A glutamate on an exposed β-strand is the landmark of this site. Its backbone offers hydrogen bonds to a partner strand, while its side chain offers a negative charge. It belongs to our target, a CARDB domain-containing protein from Marininema, and facing it is a 75-residue minibinder. Nothing here has been measured at the bench: the structures and all effects on binding are computed predictions.

Here is the target: MAFYDTGPIQNVNTDGSLIATSLLVRVENTGSGYPNAHVQVYRIPGGNSGGFSQQIIFAENVFSLQPSGNKSVFTLPLSLNPSMPIFGVRVTTSPDPGAGEDVVATVFTKDSMGNVVASQRALPGE

And here is the starting binder: DSYFNFNLGGYDADRKHGIYVRSPAELDRVVDFLLDRIRDRELRRALREIKKNVDDPASQKKFKGLSRRLLEALR

Backbone model:
Amino acid sequence: MAFYDTGPIQNVNTDGSLIATSLLVRVENTGSGYPNAHVQVYRIPGGNSGGFSQQIIFAENVFSLQPSGNKSVFTLPLSLNPSMPIFGVRVTTSPDPGAGEDVVATVFTKDSMGNVVASQRALPGE
Amino acid sequence: DSYFNFNLGGYDADRKHGIYVRSPAELDRVVDFLLDRIRDRELRRALREIKKNVDDPASQKKFKGLSRRLLEALR
């Protein structure tokens, strides 16, 4: 079992406007196995206020990926909104034993003008 | 060669919440994945019954009916 997490991502400017208005999560199997994945997009309301906060699941999907090539990529597009001043993406995978652990989780964000704001991998947990 | 796709709906019904399996082989693998993570005894019993007959349309329909509960149990 493998865990990937972007960690919390700041998504509001100081004036309260959103930095990014859309989010794309891409989970790809680059190996020869049949991994399963659980994707969770979480939000942290009030994350700029300091003190304790909580993660609230905004979206989640479970799916299986085929070996690299056909049907080896899952894509989750979401709109971001002001209830998500901080958000993050967590991916849990169940790599097929003996097939290698070649799942890549990437997060893309765009602003309201369609400019790519960020492209980052959800890093594996240690 | 049955194919099915489960989506529980939500704020954006197409993609916010769902379990996506496209064949009985994918269902079998996803059931194992869920059994490894879910502790609720009733859900685990249902998953084991589904796994015995992943090719059976009745088992596939039962899995679809459990989709919301399965996702909630993963949280």

That glutamate is target E60. The binder's first strand pairs with it and with target V62, through the backbones of K16, G18 and Y20. The binder's first helix lays F33 across target N36, A37, H38, V62 and S94, and its terminal R75 forms a salt bridge with E60. Each round changes the best design so far, which we call the template.

## Round 1: N5G

N5G is predicted to be harmless, with no real gain either. Neither asparagine nor glycine holds a steady contact from this binder loop. Binder Y20 picks up a hydrogen bond to target N61, to little effect, and we keep the starting template.

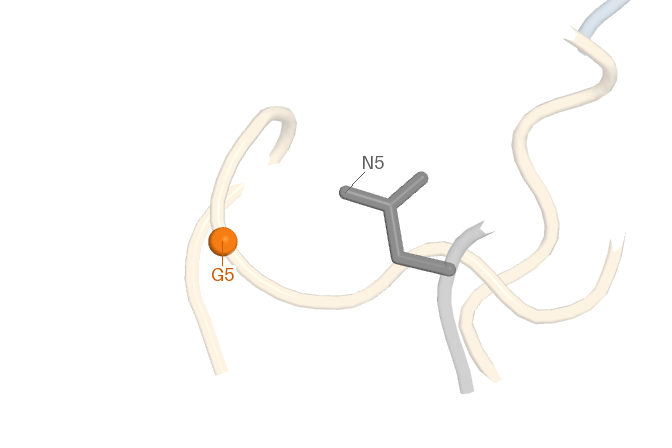
N5G, with the old binder laid onto the new pose and no target residue near enough to draw; throughout the close-ups, old side chains are gray, new ones orange and target residues blue. Throughout, dashed lines are the polar contacts of just the one model drawn; only those that persist from model to model count as bonds in the text.

## Round 2: H17D and G18N

H17D with G18N brings a large predicted loss. In the template, H17 rests against target A59, and G18 makes backbone hydrogen bonds to E60, N61 and V62. The variant has no reliable placement. An aspartate near target E60 might be repelled, but this round cannot separate the two changes.

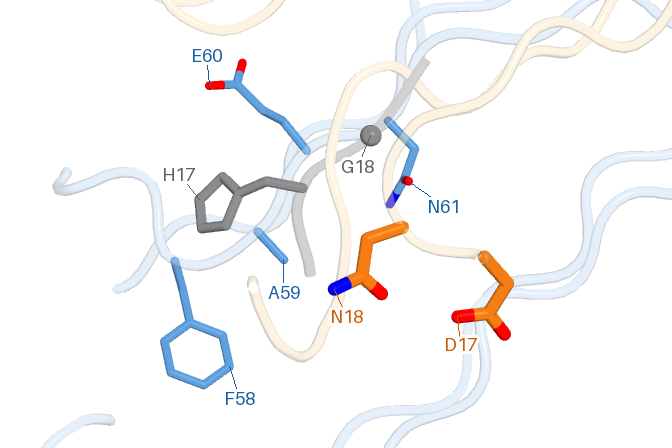
H17D and G18N, laid onto the template's pose, beside target F58, A59, E60 and N61.

## Round 3: H17D, G18N and V30I

With H17D, G18N and V30I together, the modelled interaction gets much weaker. V30, in the first helix, only grazes target N36, V62, F63 and S64. Isoleucine could reach further, but the complex is again too uncertain to read, so we learn only that it does not rescue the strand changes.

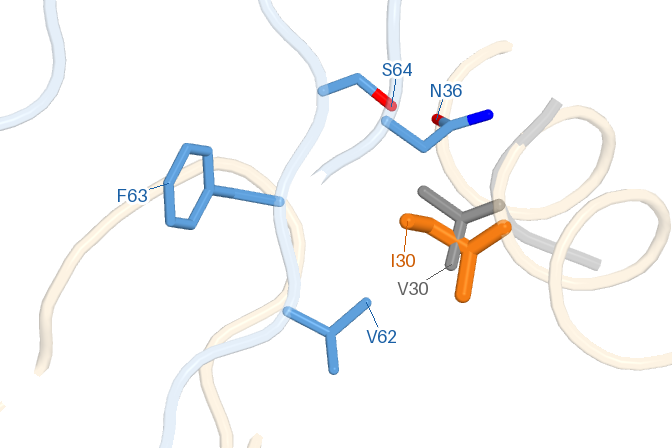
V30I near target N36, V62, F63 and S64.

## Round 4: R22N

R22N is expected to leave affinity about where it was. The loop arginine hydrogen-bonds to the backbone of target S64 and lies against K71; the shorter asparagine just brushes K71. Binder E26 also loses its hydrogen bond to target Q66. These peripheral bonds appear dispensable, and the template stays.

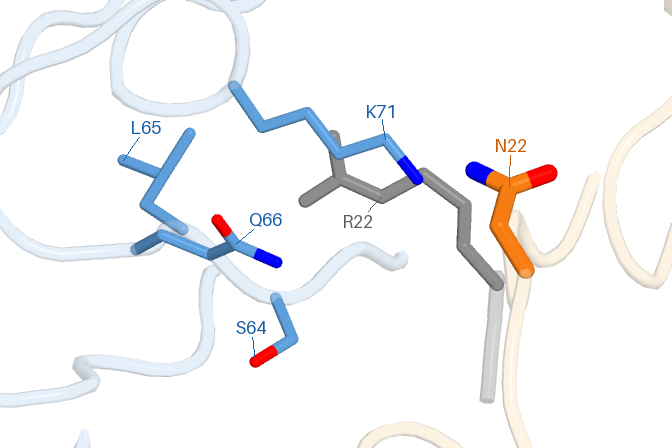
R22N among target S64, L65, Q66 and K71.

## Round 5: Y20M, R29N and R37W

Y20M, R29N and R37W are predicted to be very harmful as a set. Methionine keeps the backbone pairing with target V62, but trades the tyrosine's contacts with N61 and F74 for one with F63. In the helix, N29 keeps the backbone bond to target N36 and loses Y34, while W37 adds T92 to the existing M1 contact. Binder G18 also loses its bond to N61. Giving up contact with two target rings may matter, though no change is isolated.

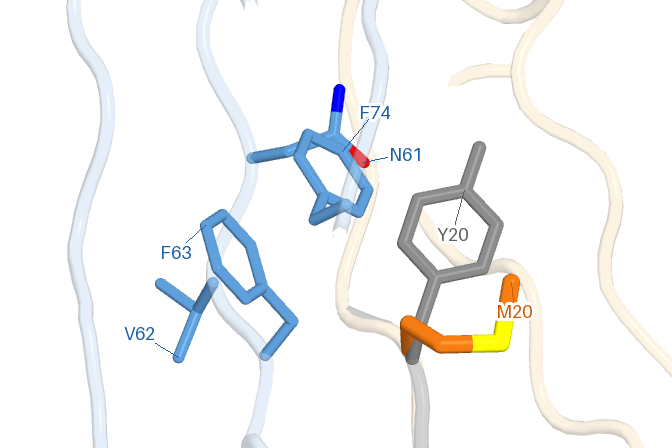
Y20M beside target N61, V62, F63 and F74.

## Round 6: G18V and R75E

G18V plus R75E is expected to reduce affinity sharply. No dependable pose emerges. Valine puts a branched side chain where the binder strand pairs with target E60 and V62, and glutamate replaces E60's salt-bridge partner with a like charge. Either could be responsible.

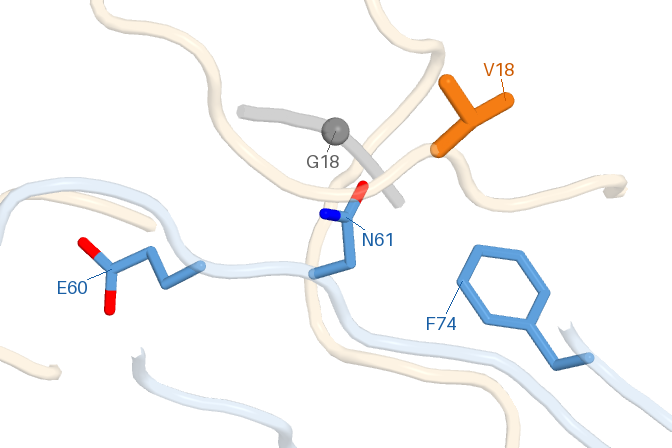
G18V, laid onto the template's pose, near target E60, N61 and F74.

## Round 7: K16Y, R22Q and R75Y

For K16Y, R22Q and R75Y, we see a large predicted loss. K16 normally lies along target F58 and A59, and R75 pairs with E60; now the binder cannot be placed with confidence. Since position 22 tolerated asparagine, suspicion falls more on the two tyrosines, each replacing a flexible, positive side chain with a ring.

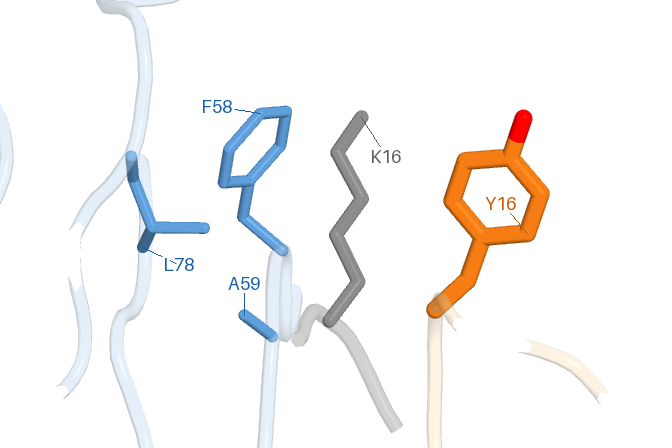
K16Y, laid onto the template's pose, against target F58, A59 and L78.

## Round 8: D12Q, R37W and L71M

The modelled interaction becomes far weaker with D12Q, R37W and L71M. In the template, loop residue D12 has no lasting contact, R37 touches target M1, and L71, in the third helix, leans on E60. The variant's position is unresolved. Tryptophan at 37 has now appeared in two large losses, but always in company.

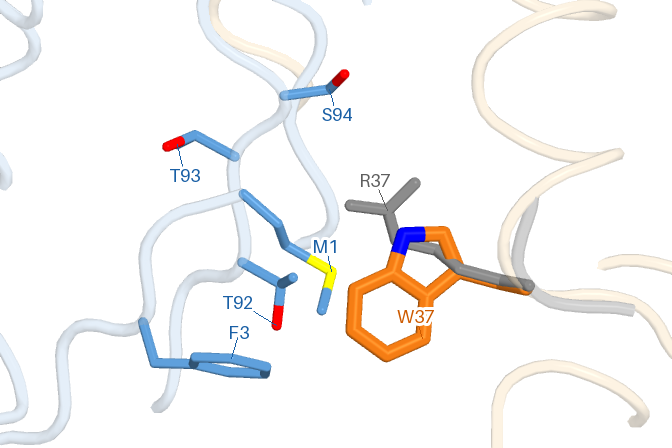
R37W, laid onto the template's pose, with target M1, F3, T92, T93 and S94.

## Round 9: K16M, I19L and R29M

Together, K16M, I19L and R29M are predicted to be severely harmful. The original side chains cover target F58 and A59, V62, and Y34, respectively, and the variant settles into no trustworthy pose. Leucine favors strands less than isoleucine does, which could contribute, as could removing two positive charges.

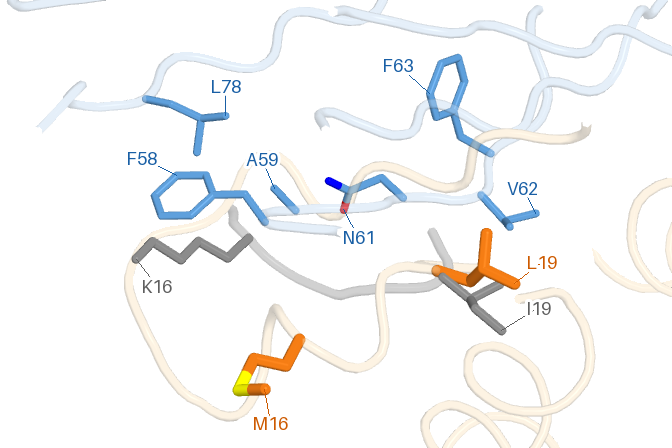
K16M and I19L, laid onto the template's pose, with target F58, A59, N61, V62, F63 and L78.

## Round 10: L71V

L71V alone gives a clear predicted loss. Both residues touch target E60, so the contacts do not explain it. Valine is shorter and less suited to a helix, and may fit or support this corner less well. We still have our original template.

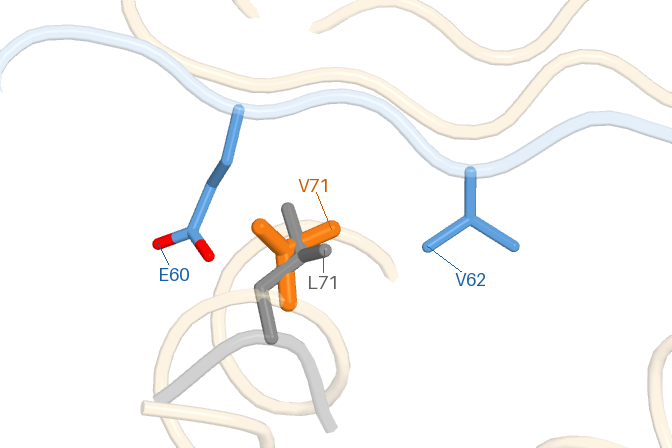
L71V next to target E60 and V62.

## Round 11: S2L and V30I

S2L with V30I is expected to enhance affinity. Binder position 2 has no steady contact before or after. At 30, however, the valine's glancing touch becomes real packing against target F63 and S64. The extra methylene probably fills a small gap, although S2L may contribute indirectly. Both changes enter the template.

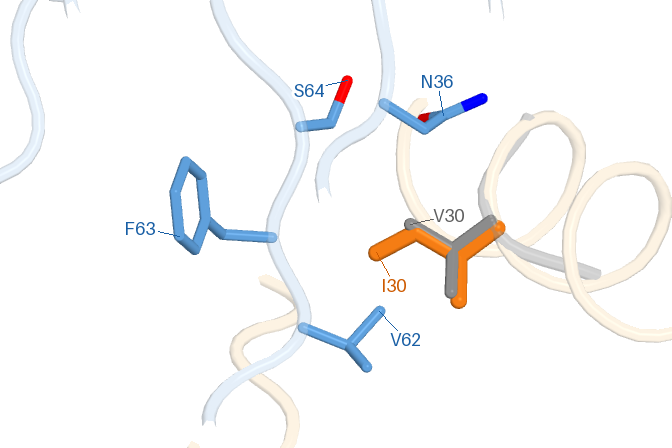
V30I facing target N36, V62, F63 and S64.

## Round 12: K16Y, I19L and I30F

K16Y, I19L and I30F make the modelled interaction much weaker. In this template, K16 reaches target L78 as well as F58 and A59, I19 sits on V62, and I30 on F63 and S64. The variant yields no credible arrangement. Phenylalanine may overfill the space at 30, but both strand changes have featured in earlier losses.

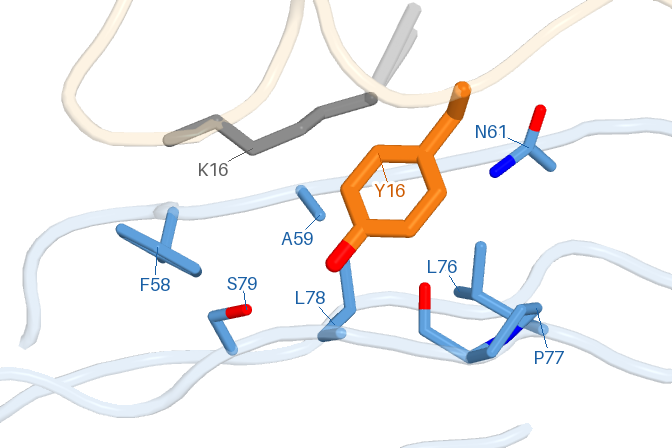
K16Y, laid onto the template's pose, near target F58, A59, N61, L76, P77, L78 and S79.

## Round 13: Y3K, Y20M and R22Y

A large predicted loss follows Y3K, Y20M and R22Y. Binder Y3 had skimmed target K71, Y20 had covered N61 and F74, and R22 had bonded to the S64 backbone. The new pose is too uncertain to interpret. Lysine near K71 could be unfavorable, and Y20M again removes an aromatic partner for F74.

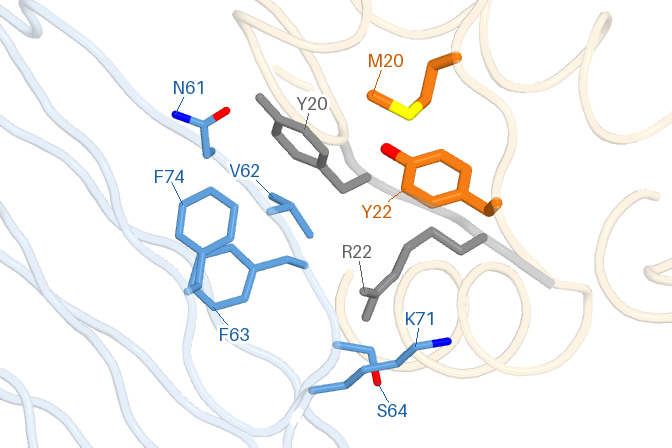
Y20M and R22Y, laid onto the template's pose, with target N61, V62, F63, S64, K71 and F74.

## Round 14: K16L, E26K and L71M

K16L, E26K and L71M are expected to reduce affinity greatly. They alter the lysine lying over target F58, A59 and L78, reverse the charge of a helix residue touching S64 and Q66, and replace the leucine against E60. With no convincing pose, we cannot apportion the blame.

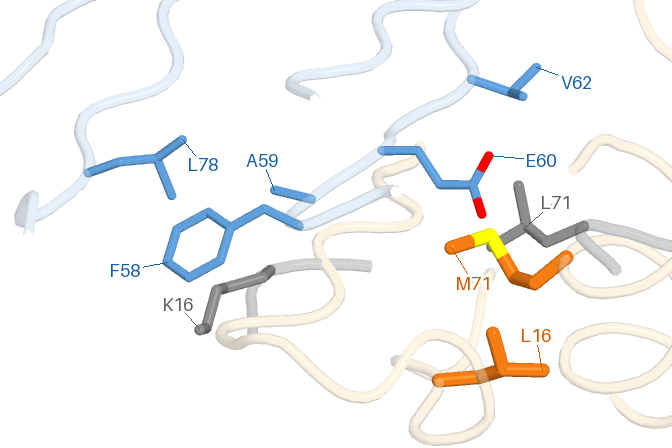
K16L and L71M, laid onto the template's pose, with target F58, A59, E60, V62 and L78.

## Round 15: G18N, R37L and K61A

The combination of G18N, R37L and K61A is predicted to be helpful. N18 keeps the backbone pairing with target E60 and V62, though not the bond to N61. Binder H17 gives up target A59 and hydrogen-bonds to E60. L37 still touches target M1, a natural hydrophobic partner, and binder position 61 has no steady contact either way.

We cannot credit one change, and all three join the template. But asparagine evidently can fit at 18, which points toward H17D as the trouble in rounds 2 and 3.

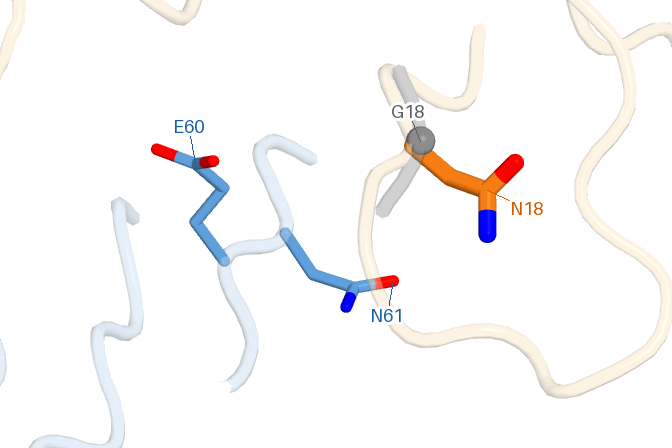
G18N alongside target E60 and N61.

## Round 16: F6K

F6K produces a predicted gain. Neither side chain makes a steady target contact from this loop, although binder K16 gains a backbone hydrogen bond to target N61. The effect may be indirect, through the loop's shape or the binder's charge; the contacts leave it open. We carry F6K forward.

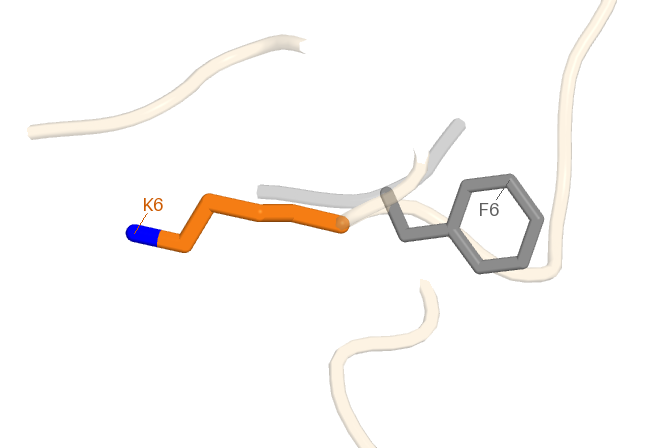
F6K, with no target residue close enough to be drawn.

## Round 17: K16N

With K16N, the modelled interaction gets weaker. Asparagine keeps the backbone pairing with target E60, but loses F58, A59, L78 and the bond to N61. Binder H17 loses its bond to E60 and R22 its contacts with S64 and K71, while R29 gains a bond to S64. Lysine's long stem seems to matter. Since tyrosine, methionine and leucine also appeared only in losses, its charge may matter too. K16 stays.

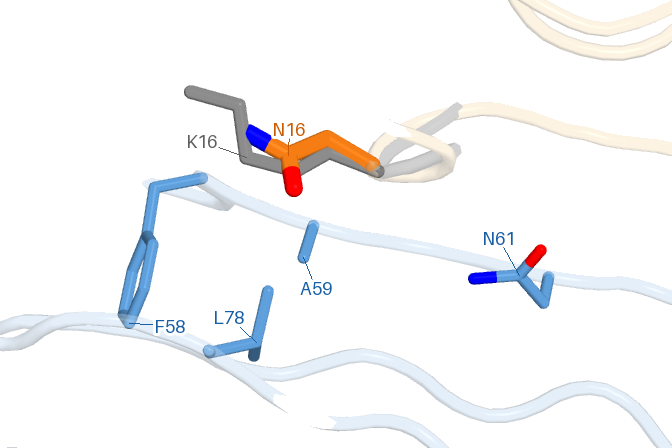
K16N beside target F58, A59, N61 and L78.

## Round 18: D14P, N18G and I30V

D14P, N18G and I30V are predicted to be strongly harmful. The loop proline makes new contacts with target F74 and L76, and G18 preserves the strand pairing. But V30 only grazes N36, V62, F63 and S64, which I30 now packs against. Binder H17 swaps its E60 bond for contact with A59, and R29 gains a bond to S64. The loss fits a preference for isoleucine at 30, although proline could also strain the loop.

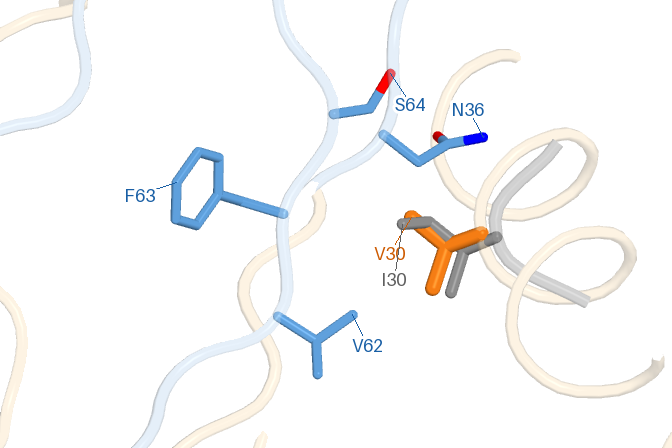
I30V near target N36, V62, F63 and S64.

## What this target wants

The best design is the template from round 16, carrying S2L, F6K, G18N, V30I, R37L and K61A. Its interface is modelled with confidence, and it represents a large predicted gain over the start.

Here is its sequence: DLYFNKNLGGYDADRKHNIYVRSPAELDRIVDFLLDLIRDRELRRALREIKKNVDDPASQAKFKGLSRRLLEALR

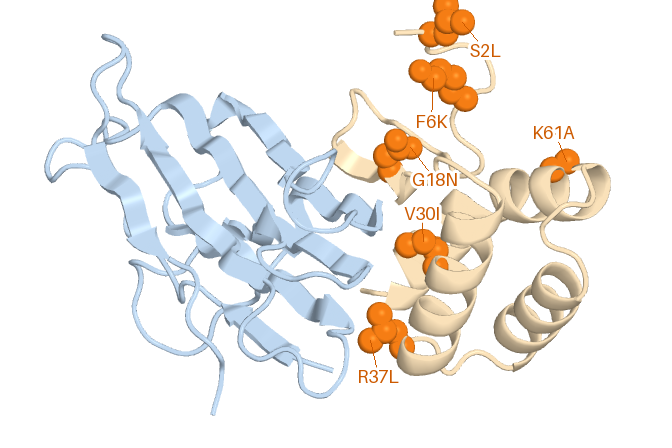
The final complex, with the target in pale blue, the binder in pale orange and side chains that differ from the start as orange spheres.

The predictions favor a binder strand that pairs with target E60 and V62 through positions 16, 18 and 20. Along it, they favor lysine at 16 over target F58, A59 and L78, histidine at 17 bonding to E60, isoleucine at 19 on V62, and tyrosine at 20 against F74. Position 18 accommodates glycine or asparagine, with asparagine in the best design.

From the first helix, they favor hydrophobic packing of moderate size: isoleucine at 30 over target N36, V62, F63 and S64, and leucine at 37 against M1. Binder F33 spans a broad patch and L74 touches target H38, but neither was varied. Around target E60, the best design keeps leucine at 71 and a positive arginine at 75. Position 22 is more forgiving, and lysine at 6 is predicted to help from outside the interface.

The clearest things to avoid are shortening binder K16 or L71, each a predicted loss on its own. Acidic residues facing target E60, methionine at 20, and large rings at 16, 30 or 37 also look unfavorable, though that evidence comes only from combined changes.